Student: The target is an RNase H type-1 domain-containing protein from Paenibacillus, possibly just one domain of it: MNLTKDKLIKKAFANPRFRQNIFNTGTCFLYCDYAGFAVQNNYGAACCFVYNREINVTAKKLIIEKDRGSNYGELLAILYSLEILTKSLSEHQPKIAVIYTDCSSISRILSRSYFQNQHDENCRDEILASLDHLNKSFPEVQVSIKYISKHKKNNYLHRIAHNAAREAASQHSGVE

The starting binder is a nanobody: EVQLVESGGGLVQAGGSLRLSCVASGIKSSLRTNAWYRQPPGNERDWVATIFIFLPFYADSVKGRFTVSRDNAKNTLYLQMNSLEPEDTATYYCWDIGRSIWGQGTLVTVSS

The two are predicted to dock like this:
Amino acid sequence: MNLTKDKLIKKAFANPRFRQNIFNTGTCFLYCDYAGFAVQNNYGAACCFVYNREINVTAKKLIIEKDRGSNYGELLAILYSLEILTKSLSEHQPKIAVIYTDCSSISRILSRSYFQNQHDENCRDEILASLDHLNKSFPEVQVSIKYISKHKKNNYLHRIAHNAAREAASQHSGVE
Amino acid sequence: EVQLVESGGGLVQAGGSLRLSCVASGIKSSLRTNAWYRQPPGNERDWVATIFIFLPFYADSVKGRFTVSRDNAKNTLYLQMNSLEPEDTATYYCWDIGRSIWGQGTLVTVSS
């Protein structure tokens, strides 16, 4: 049931909704995801970076000593994507950058003052620090983090990130 | 109480290498954005490198020669400095961005 990266890219170009994002020259889009195999303690994060007719996928195997909470992996994927954005903005600066996440509670997590899970709180604080860095380093670029709608299976760009995260989670340590 | 302690500085000849360490105590999170700064004698602190959670970033003057890394098990940040030049002579400071905490510094002297 998993389509190849090349097939998903072709489907994204053929779909008017995603083609619009791919061809945008004023906005870049980053689709992030986290995947893991809890029994094997194998996890990965990925970013599908879409800008100016290009789709660039990066992924990283995560070394997590213990699974923390239901949102921790999704927060790590957001962090990873913010760092990919920081690297890209040193070369090209659109006016708007949008990070799409599977974390439905992301707006609440970014603004709330109380956390039951300290690891989630620390990850949220690092996201805020990364956003602050971006704002200071690239003040002309508006950066936002948005939740993806419920129909993620039909989002070919998000599926590319998902598959890349699963693939990175399965890699042996030391690939990099 | 959070503290950062740098070590590994010393005297080295031009072309040589050093590895600086920054040990953190009192920090309970492995997720940290950390930076290295340096202060040449009589000058202001200059940014050297930042390590975010996943990616490092470097000042142009040190790219290709310096490498920043982190060992979460030891709560230690490292700066590997290769191909050292006299202009690298400075007190090197470790900085924890999220907590706004500096270490006390370690002196690096590069002689010709």
């Amino acid at each position: 049931m998993n389509l190849t990266k090349d097939k998903l890219i072709k489907k994204a170009f053929a779909n008017p909704r995603f083609r619009q994002n791919i061809f945008n020259t004023g906005t870049c889009f980053l689709y992030c995801d986290y995947a893991g195999f809890a029994v094997q303690n194998n996890y990965g994060a990925a970013c599908c970076f879409v800008y100016n007719r290009e789709i660039n996928v990066t992924a990283k195997k995560l070394i997590i000593e213990k699974d923390r909470g239901s949102n921790y992996g999704e927060l790590l994927a957001i962090l990873y994507s913010l760092e990919i954005l920081t690297k890209s903005l040193s070369e090209h600066q659109p006016k708007i950058a949008v990070i799409y996440t599977d974390c439905s509670s992301i707006s609440r997590i970014l603004s709330r003052s109380y956390f039951q899970n300290q690891h989630d709180e620390n990850c949220r604080d690092e996201i805020l620090a990364s956003l602050d860095h971006l704002n200071k380093s690239f003040p002309e670029v508006q950066v936002s983090i948005k939740y993806i709608s419920k129909h993620k299976k039909n989002n070919y760009l998000h599926r590319i990130a998902h598959n890349a995260a699963r693939e990175a989670a399965s890699q042996h340590s030391g690939v990099e | 109480e959070v503290q950062l302690v740098e070590s590994g500085g010393g005297l080295v000849q031009a072309g040589g290498s050093l590895r600086l360490s920054c040990v953190a105590s009192g920090i309970k999170s492995s997720l940290r954005t950390n930076a290295w700064y340096r202060q040449p004698p009589g000058n202001e602190r200059d940014w050297v490198a930042t390590i975010f959670i996943f990616l490092p970033f470097y000042a142009d003057s040190v790219k290709g020669r310096f490498t920043v890394s982190r060992d979460n098990a030891k709560n230690t940040l490292y700066l590997q400095m290769n191909s050292l030049e006299p202009e690298d002579t400075a007190t090197y400071y470790c900085w924890d961005i999220g907590r706004s905490i500096w270490g006390q510094g370690t002196l690096v002297t590069v002689s010709s």

Where do they meet?

Tutor: On a mostly helical surface. In binder CDR1, Ser29 and Thr33 hydrogen-bond to target Asn122 and Glu126 respectively, and Leu31 meets a hydrophobic patch. In CDR2, Ile53, Phe54 and Leu55 make backbone hydrogen bonds to target Glu83, flanked by binder Phe52 and Phe57. Numbering is sequential, not by an antibody scheme. All structures and binding changes here are computed, not measured in a laboratory.

Student: What does mutating binder isoleucine 53 to phenylalanine do?

Tutor: Predicted affinity decreases. Ile53 rests against target Leu79 and Glu126, whereas the variant cannot be placed reliably. The ring may be too bulky there.

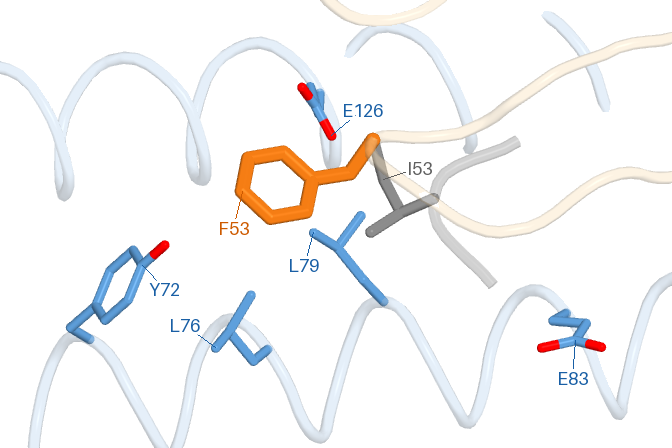
Isoleucine 53 (gray) to phenylalanine (orange), with target Leu79, Glu83 and Glu126 in blue. The close-ups each come from a single predicted structure, whose polar contacts are dashed; the discussion ignores those that don't recur across predictions.

Student: And phenylalanine 57 to leucine?

Tutor: Predicted binding is about the same, so phenylalanine stays. Its ring touches target Thr86 and Lys87, while leucine reaches only Lys87, and binder Ile53 loses target Glu126. Those lost contacts seem to matter little.

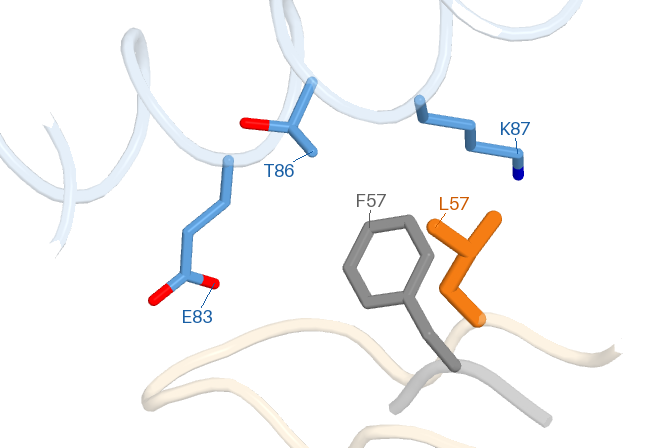
Phenylalanine 57 to leucine, beside target Thr86 and Lys87.

Student: What about leucine 55 to methionine?

Tutor: This variant is favored by the calculation and becomes the working design. Both residues touch target Glu83 and Ile84 and make the same backbone hydrogen bond, so the contacts don't explain the gain.

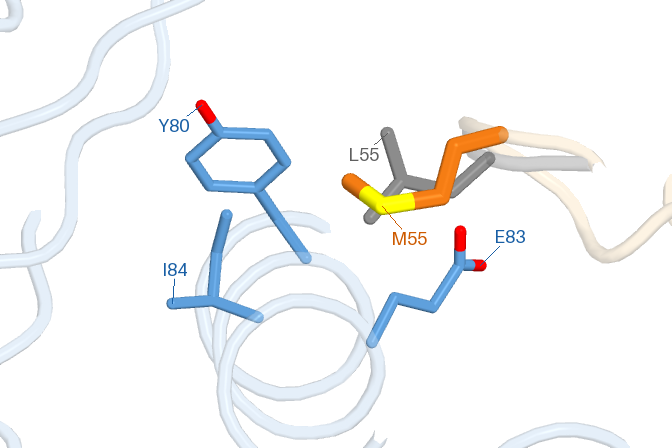
Leucine 55 to methionine, with target Tyr80, Glu83 and Ile84.

Student: How does phenylalanine 54 to valine fare?

Tutor: It underperforms badly in silico. Phe54 nestles among target Lys60, Leu62, Leu79, Tyr80 and Glu83, and with valine no dependable complex emerges. Valine is probably too short to fill this largely hydrophobic pocket.

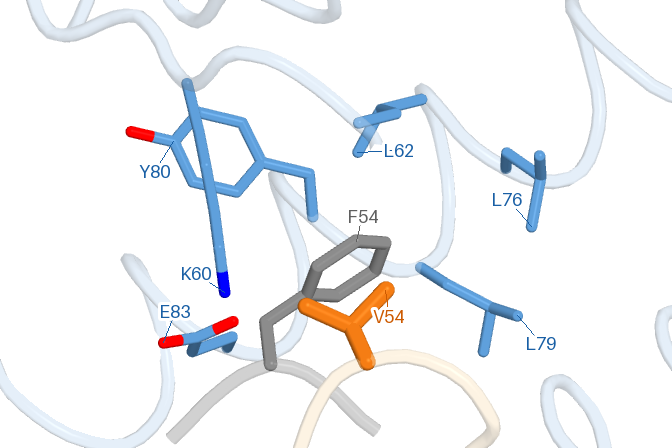
Phenylalanine 54 to valine, among target Leu62, Leu79 and Tyr80.

Student: And phenylalanine 54 to tyrosine?

Tutor: Predicted affinity decreases sharply, and the binder's position becomes uncertain. Tyrosine adds only a hydroxyl, which suggests that the pocket lacks either room or a hydrogen-bonding partner for it.

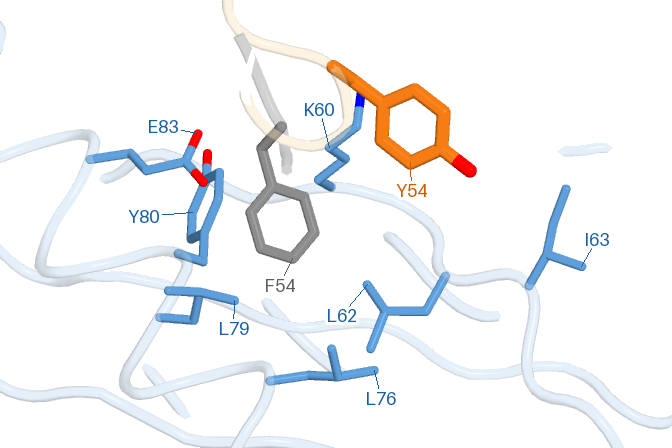
Phenylalanine 54 to tyrosine, overlaid on the earlier design's pose, with target Lys60, Leu62 and Tyr80.

Student: What happens with phenylalanine 57 to tyrosine?

Tutor: It is strongly disfavored by the calculation. No trustworthy arrangement replaces the packing against target Thr86 and Lys87. The hydroxyl may be hard to accommodate, but the contacts don't show why.

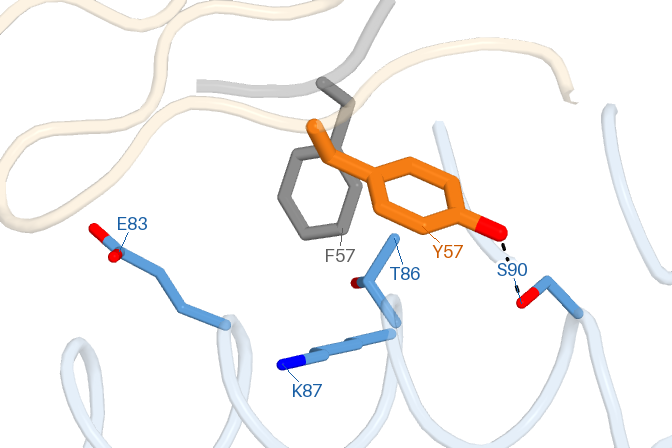
Phenylalanine 57 to tyrosine, near target Thr86, Lys87 and Ser90.

Student: What does isoleucine 53 to phenylalanine do with binder Met55 present?

Tutor: It is predicted to impair binding severely. Again the complex is uncertain, consistent with a rigid ring fitting poorly where isoleucine meets target Leu79 and Glu126.

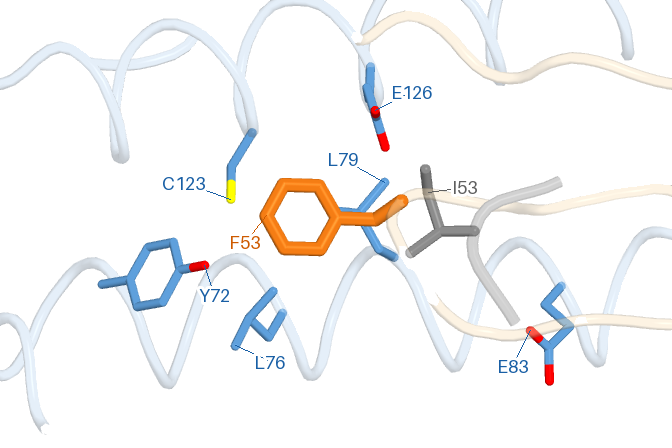
Isoleucine 53 to phenylalanine, with target Leu79, Cys123 and Glu126.

Student: How about phenylalanine 54 to tryptophan?

Tutor: In silico, it underperforms by a wide margin. The binder finds no convincing position, perhaps because the double ring is too large for the pocket lined by target Leu62, Leu79 and Tyr80.

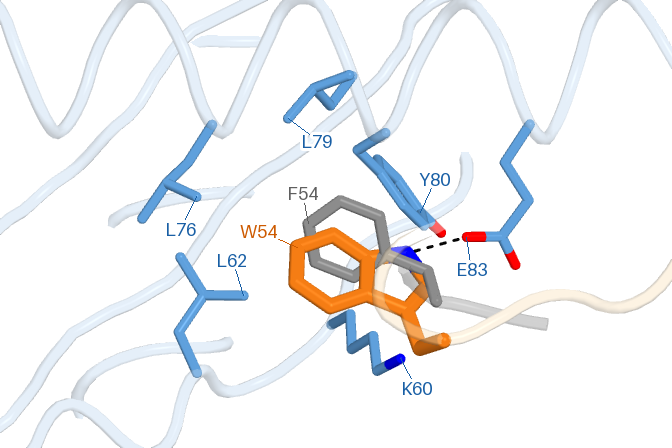
Phenylalanine 54 to tryptophan, with target Leu62, Leu79 and Tyr80.

Student: And isoleucine 53 to glutamine?

Tutor: Predicted affinity decreases steeply, with no credible placement of the binder. Glutamine is flexible but polar, so the spot beside target Leu79 probably needs hydrophobic character as well as a suitable shape.

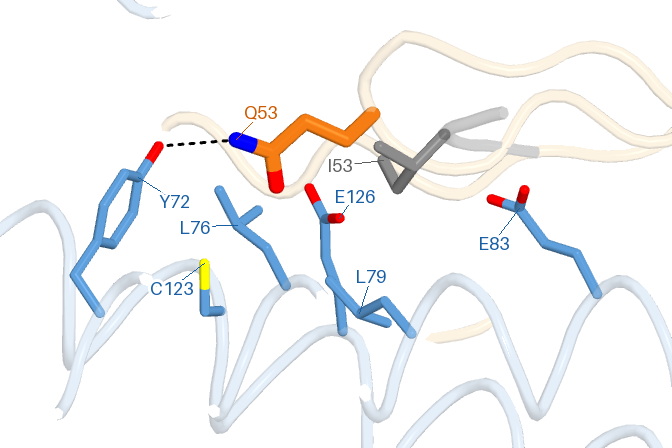
Isoleucine 53 to glutamine, near target Leu76, Leu79 and Glu126.

Student: In CDR3, what comes of arginine 99 to lysine?

Tutor: The calculation disfavors it. Arg99 only grazes target Asn122 and Glu126, and the shorter lysine holds no consistent contact. Binder Phe52 picks up target Thr86 and binder Met55 picks up target Tyr80, but binder Ile53 loses target Glu126. Keeping the positive charge is apparently not enough.

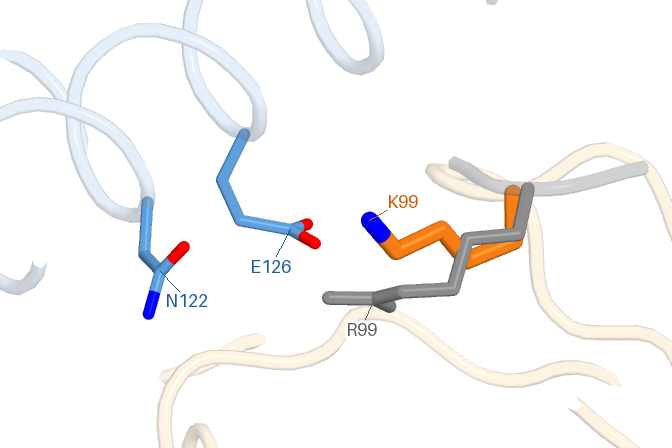
Arginine 99 to lysine, with target Asn122 and Glu126.

Student: What about phenylalanine 57 to glutamate?

Tutor: This mutation is predicted to impair binding greatly. Although an acid could in principle pair with target Lys87, no reliable complex forms. The position seems to prefer nonpolar packing against target Thr86 and Lys87, and nearby target Glu83 may repel the charge.

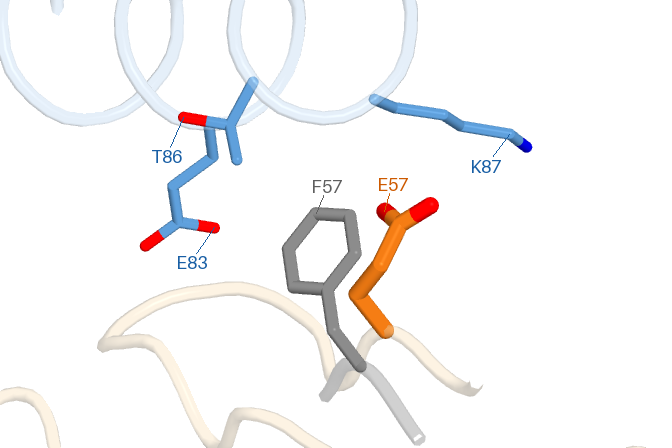
Phenylalanine 57 to glutamate, beside target Glu83, Thr86 and Lys87.

Student: And glycine 98 to valine?

Tutor: Predicted affinity increases substantially, and Val98 joins Met55 in the working design. Glycine, with no side chain, scarcely reaches target Ala129, whereas valine lies against target Asp125 and Glu126. It plausibly fills a gap between CDR3 and that helix, meeting the nonpolar parts of those acidic residues.

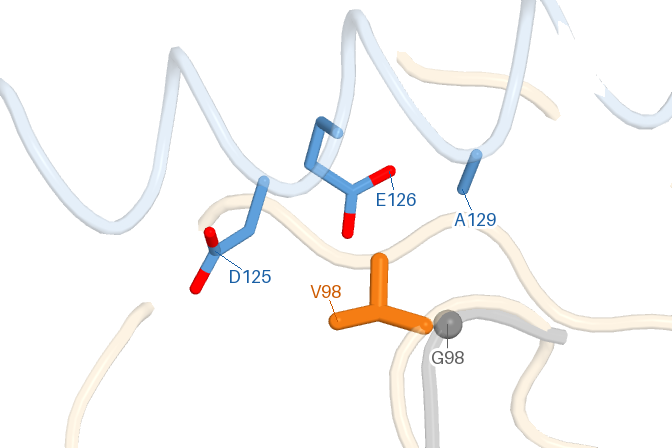
Glycine 98 to valine, with target Asp125, Glu126 and Ala129.

Student: How does leucine 31 to isoleucine, in CDR1, compare?

Tutor: The calculation finds little difference, so leucine is retained. Leu31 touches target Tyr72, Leu76 and Cys123. Isoleucine, which branches closer to the backbone, keeps Cys123 and trades the other two for target Asn122, apparently an even exchange.

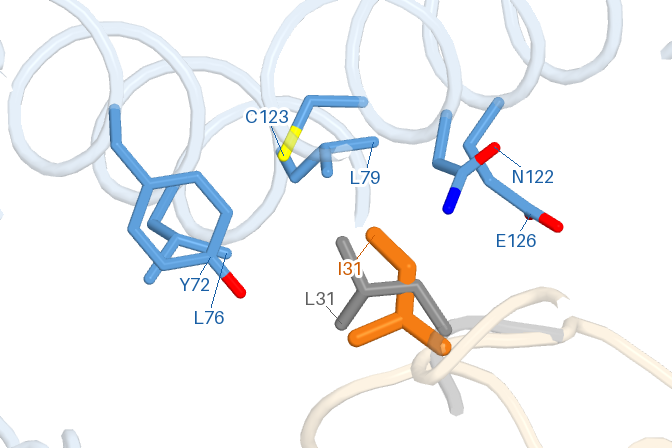
Leucine 31 to isoleucine, among target Tyr72, Leu76, Asn122 and Cys123.

Student: What happens with isoleucine 53 to lysine?

Tutor: It is heavily disfavored by the calculation. Ile53 leans on target Glu126 while its backbone bonds to target Glu83, but lysine leaves the complex in doubt despite those acidic neighbors. Burying a charge near target Leu76 and Leu79 may cost more than a salt bridge could repay.

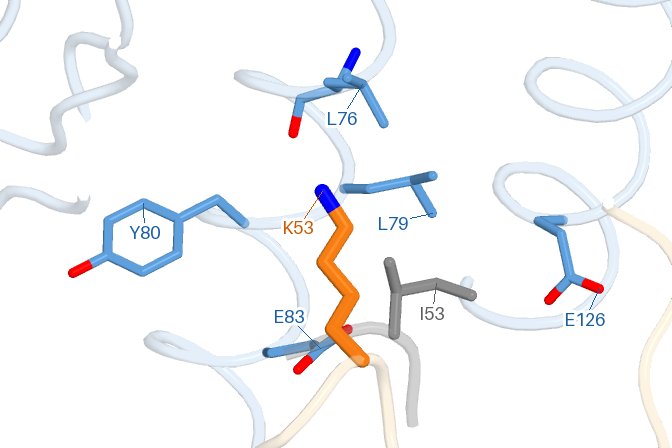
Isoleucine 53 to lysine, overlaid on the earlier design's pose, with target Leu79, Glu83 and Glu126.

Student: And methionine 55 to tryptophan?

Tutor: Predicted affinity decreases. Met55 now contacts only target Glu83, and tryptophan adds target Tyr80, Ile84 and Lys87 while keeping the backbone hydrogen bond. Binder Leu31 and Arg99 also gain hydrogen bonds to target Asn122. None of this explains the loss, and it shows that more contacts need not mean a better design.

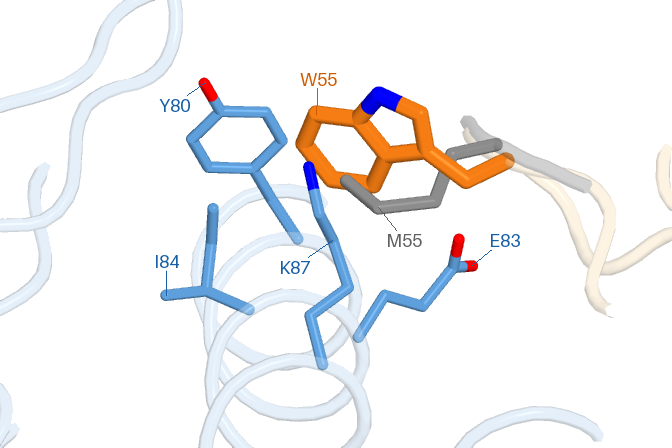
Methionine 55 to tryptophan, with target Tyr80, Glu83, Ile84 and Lys87.

Student: What does isoleucine 97 to leucine do?

Tutor: It is predicted to improve binding, so the working design takes on Leu97. Both versions of this CDR3 residue sit against target Ala129. Leucine's branching may suit the helix surface better, though the unchanged contact can't confirm that.

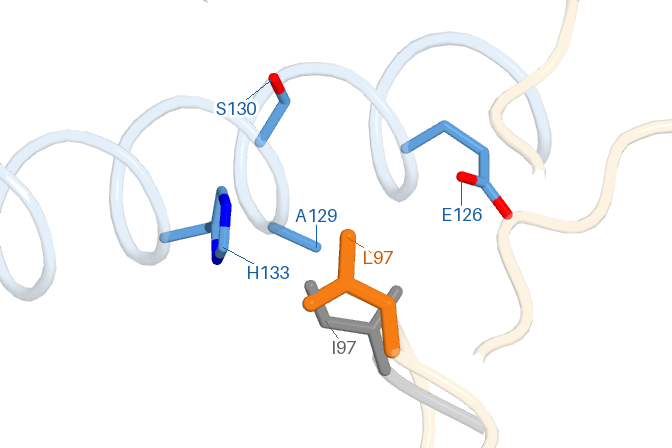
Isoleucine 97 to leucine, near target Ala129, Ser130 and His133.

Student: How does phenylalanine 57 to leucine fare in this working design?

Tutor: Predicted affinity again holds roughly steady, and phenylalanine remains. Leucine keeps target Lys87 but gives up Thr86. Meanwhile binder Met55 gains target Tyr80 and binder Ile53 loses target Glu126. A nonpolar side chain seems sufficient here, even without a ring.

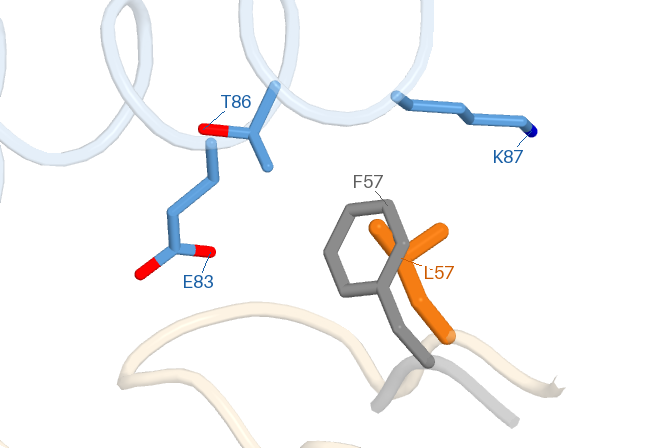
Phenylalanine 57 to leucine, with target Glu83, Thr86 and Lys87.

Student: And arginine 32 to alanine, in CDR1?

Tutor: It is about neutral in silico and isn't carried forward. Either residue merely brushes target Glu126, suggesting that arginine's charge contributes little. Nearby, binder Ser30 gains a hydrogen bond to target Arg68, while binder Leu31 loses target Leu76.

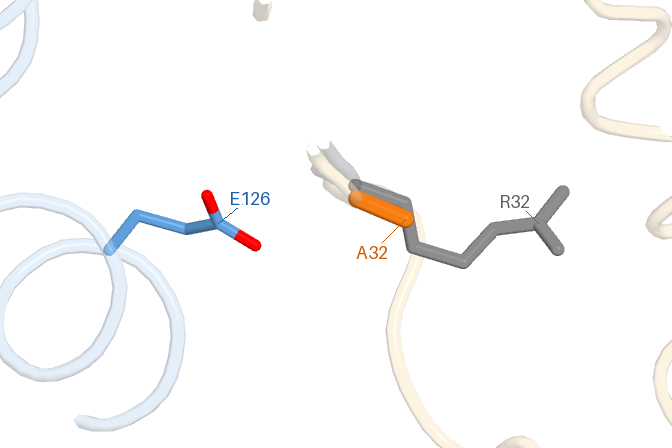
Arginine 32 to alanine, beside target Glu126.

Student: Which design comes out best overall?

Tutor: The one combining leucine 55 to methionine, glycine 98 to valine and isoleucine 97 to leucine. It far outperforms the starting nanobody in silico, and its interface is predicted with confidence. Its sequence is: EVQLVESGGGLVQAGGSLRLSCVASGIKSSLRTNAWYRQPPGNERDWVATIFIFMPFYADSVKGRFTVSRDNAKNTLYLQMNSLEPEDTATYYCWDLVRSIWGQGTLVTVSS

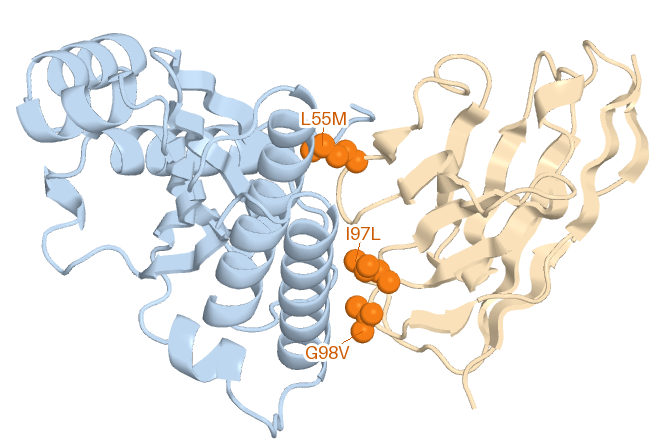
The final complex, with the target pale blue, the binder pale orange, and binder Met55, Leu97 and Val98 as orange spheres.

Student: So what does this target want from a binder?

Tutor: The predictions favor a CDR2 whose backbone at positions 53 to 55 hydrogen-bonds to target Glu83, with closely fitting hydrophobic side chains around it. That means isoleucine at 53, phenylalanine at 54 in the pocket by target Leu62, Leu79 and Tyr80, methionine at 55, and phenylalanine or leucine at 57. In CDR3, they favor Leu97 and Val98 against the target helix bearing Asp125, Glu126 and Ala129, and arginine over lysine at 99. CDR1 accepts leucine or isoleucine at 31. Binder Ser29 and Thr33 supply hydrogen bonds and Phe52 adds packing, though no variant tests them.

The calculations argue against a ring or a polar or charged side chain at binder position 53, shrinking or enlarging Phe54, tryptophan at 55, and tyrosine or glutamate at 57.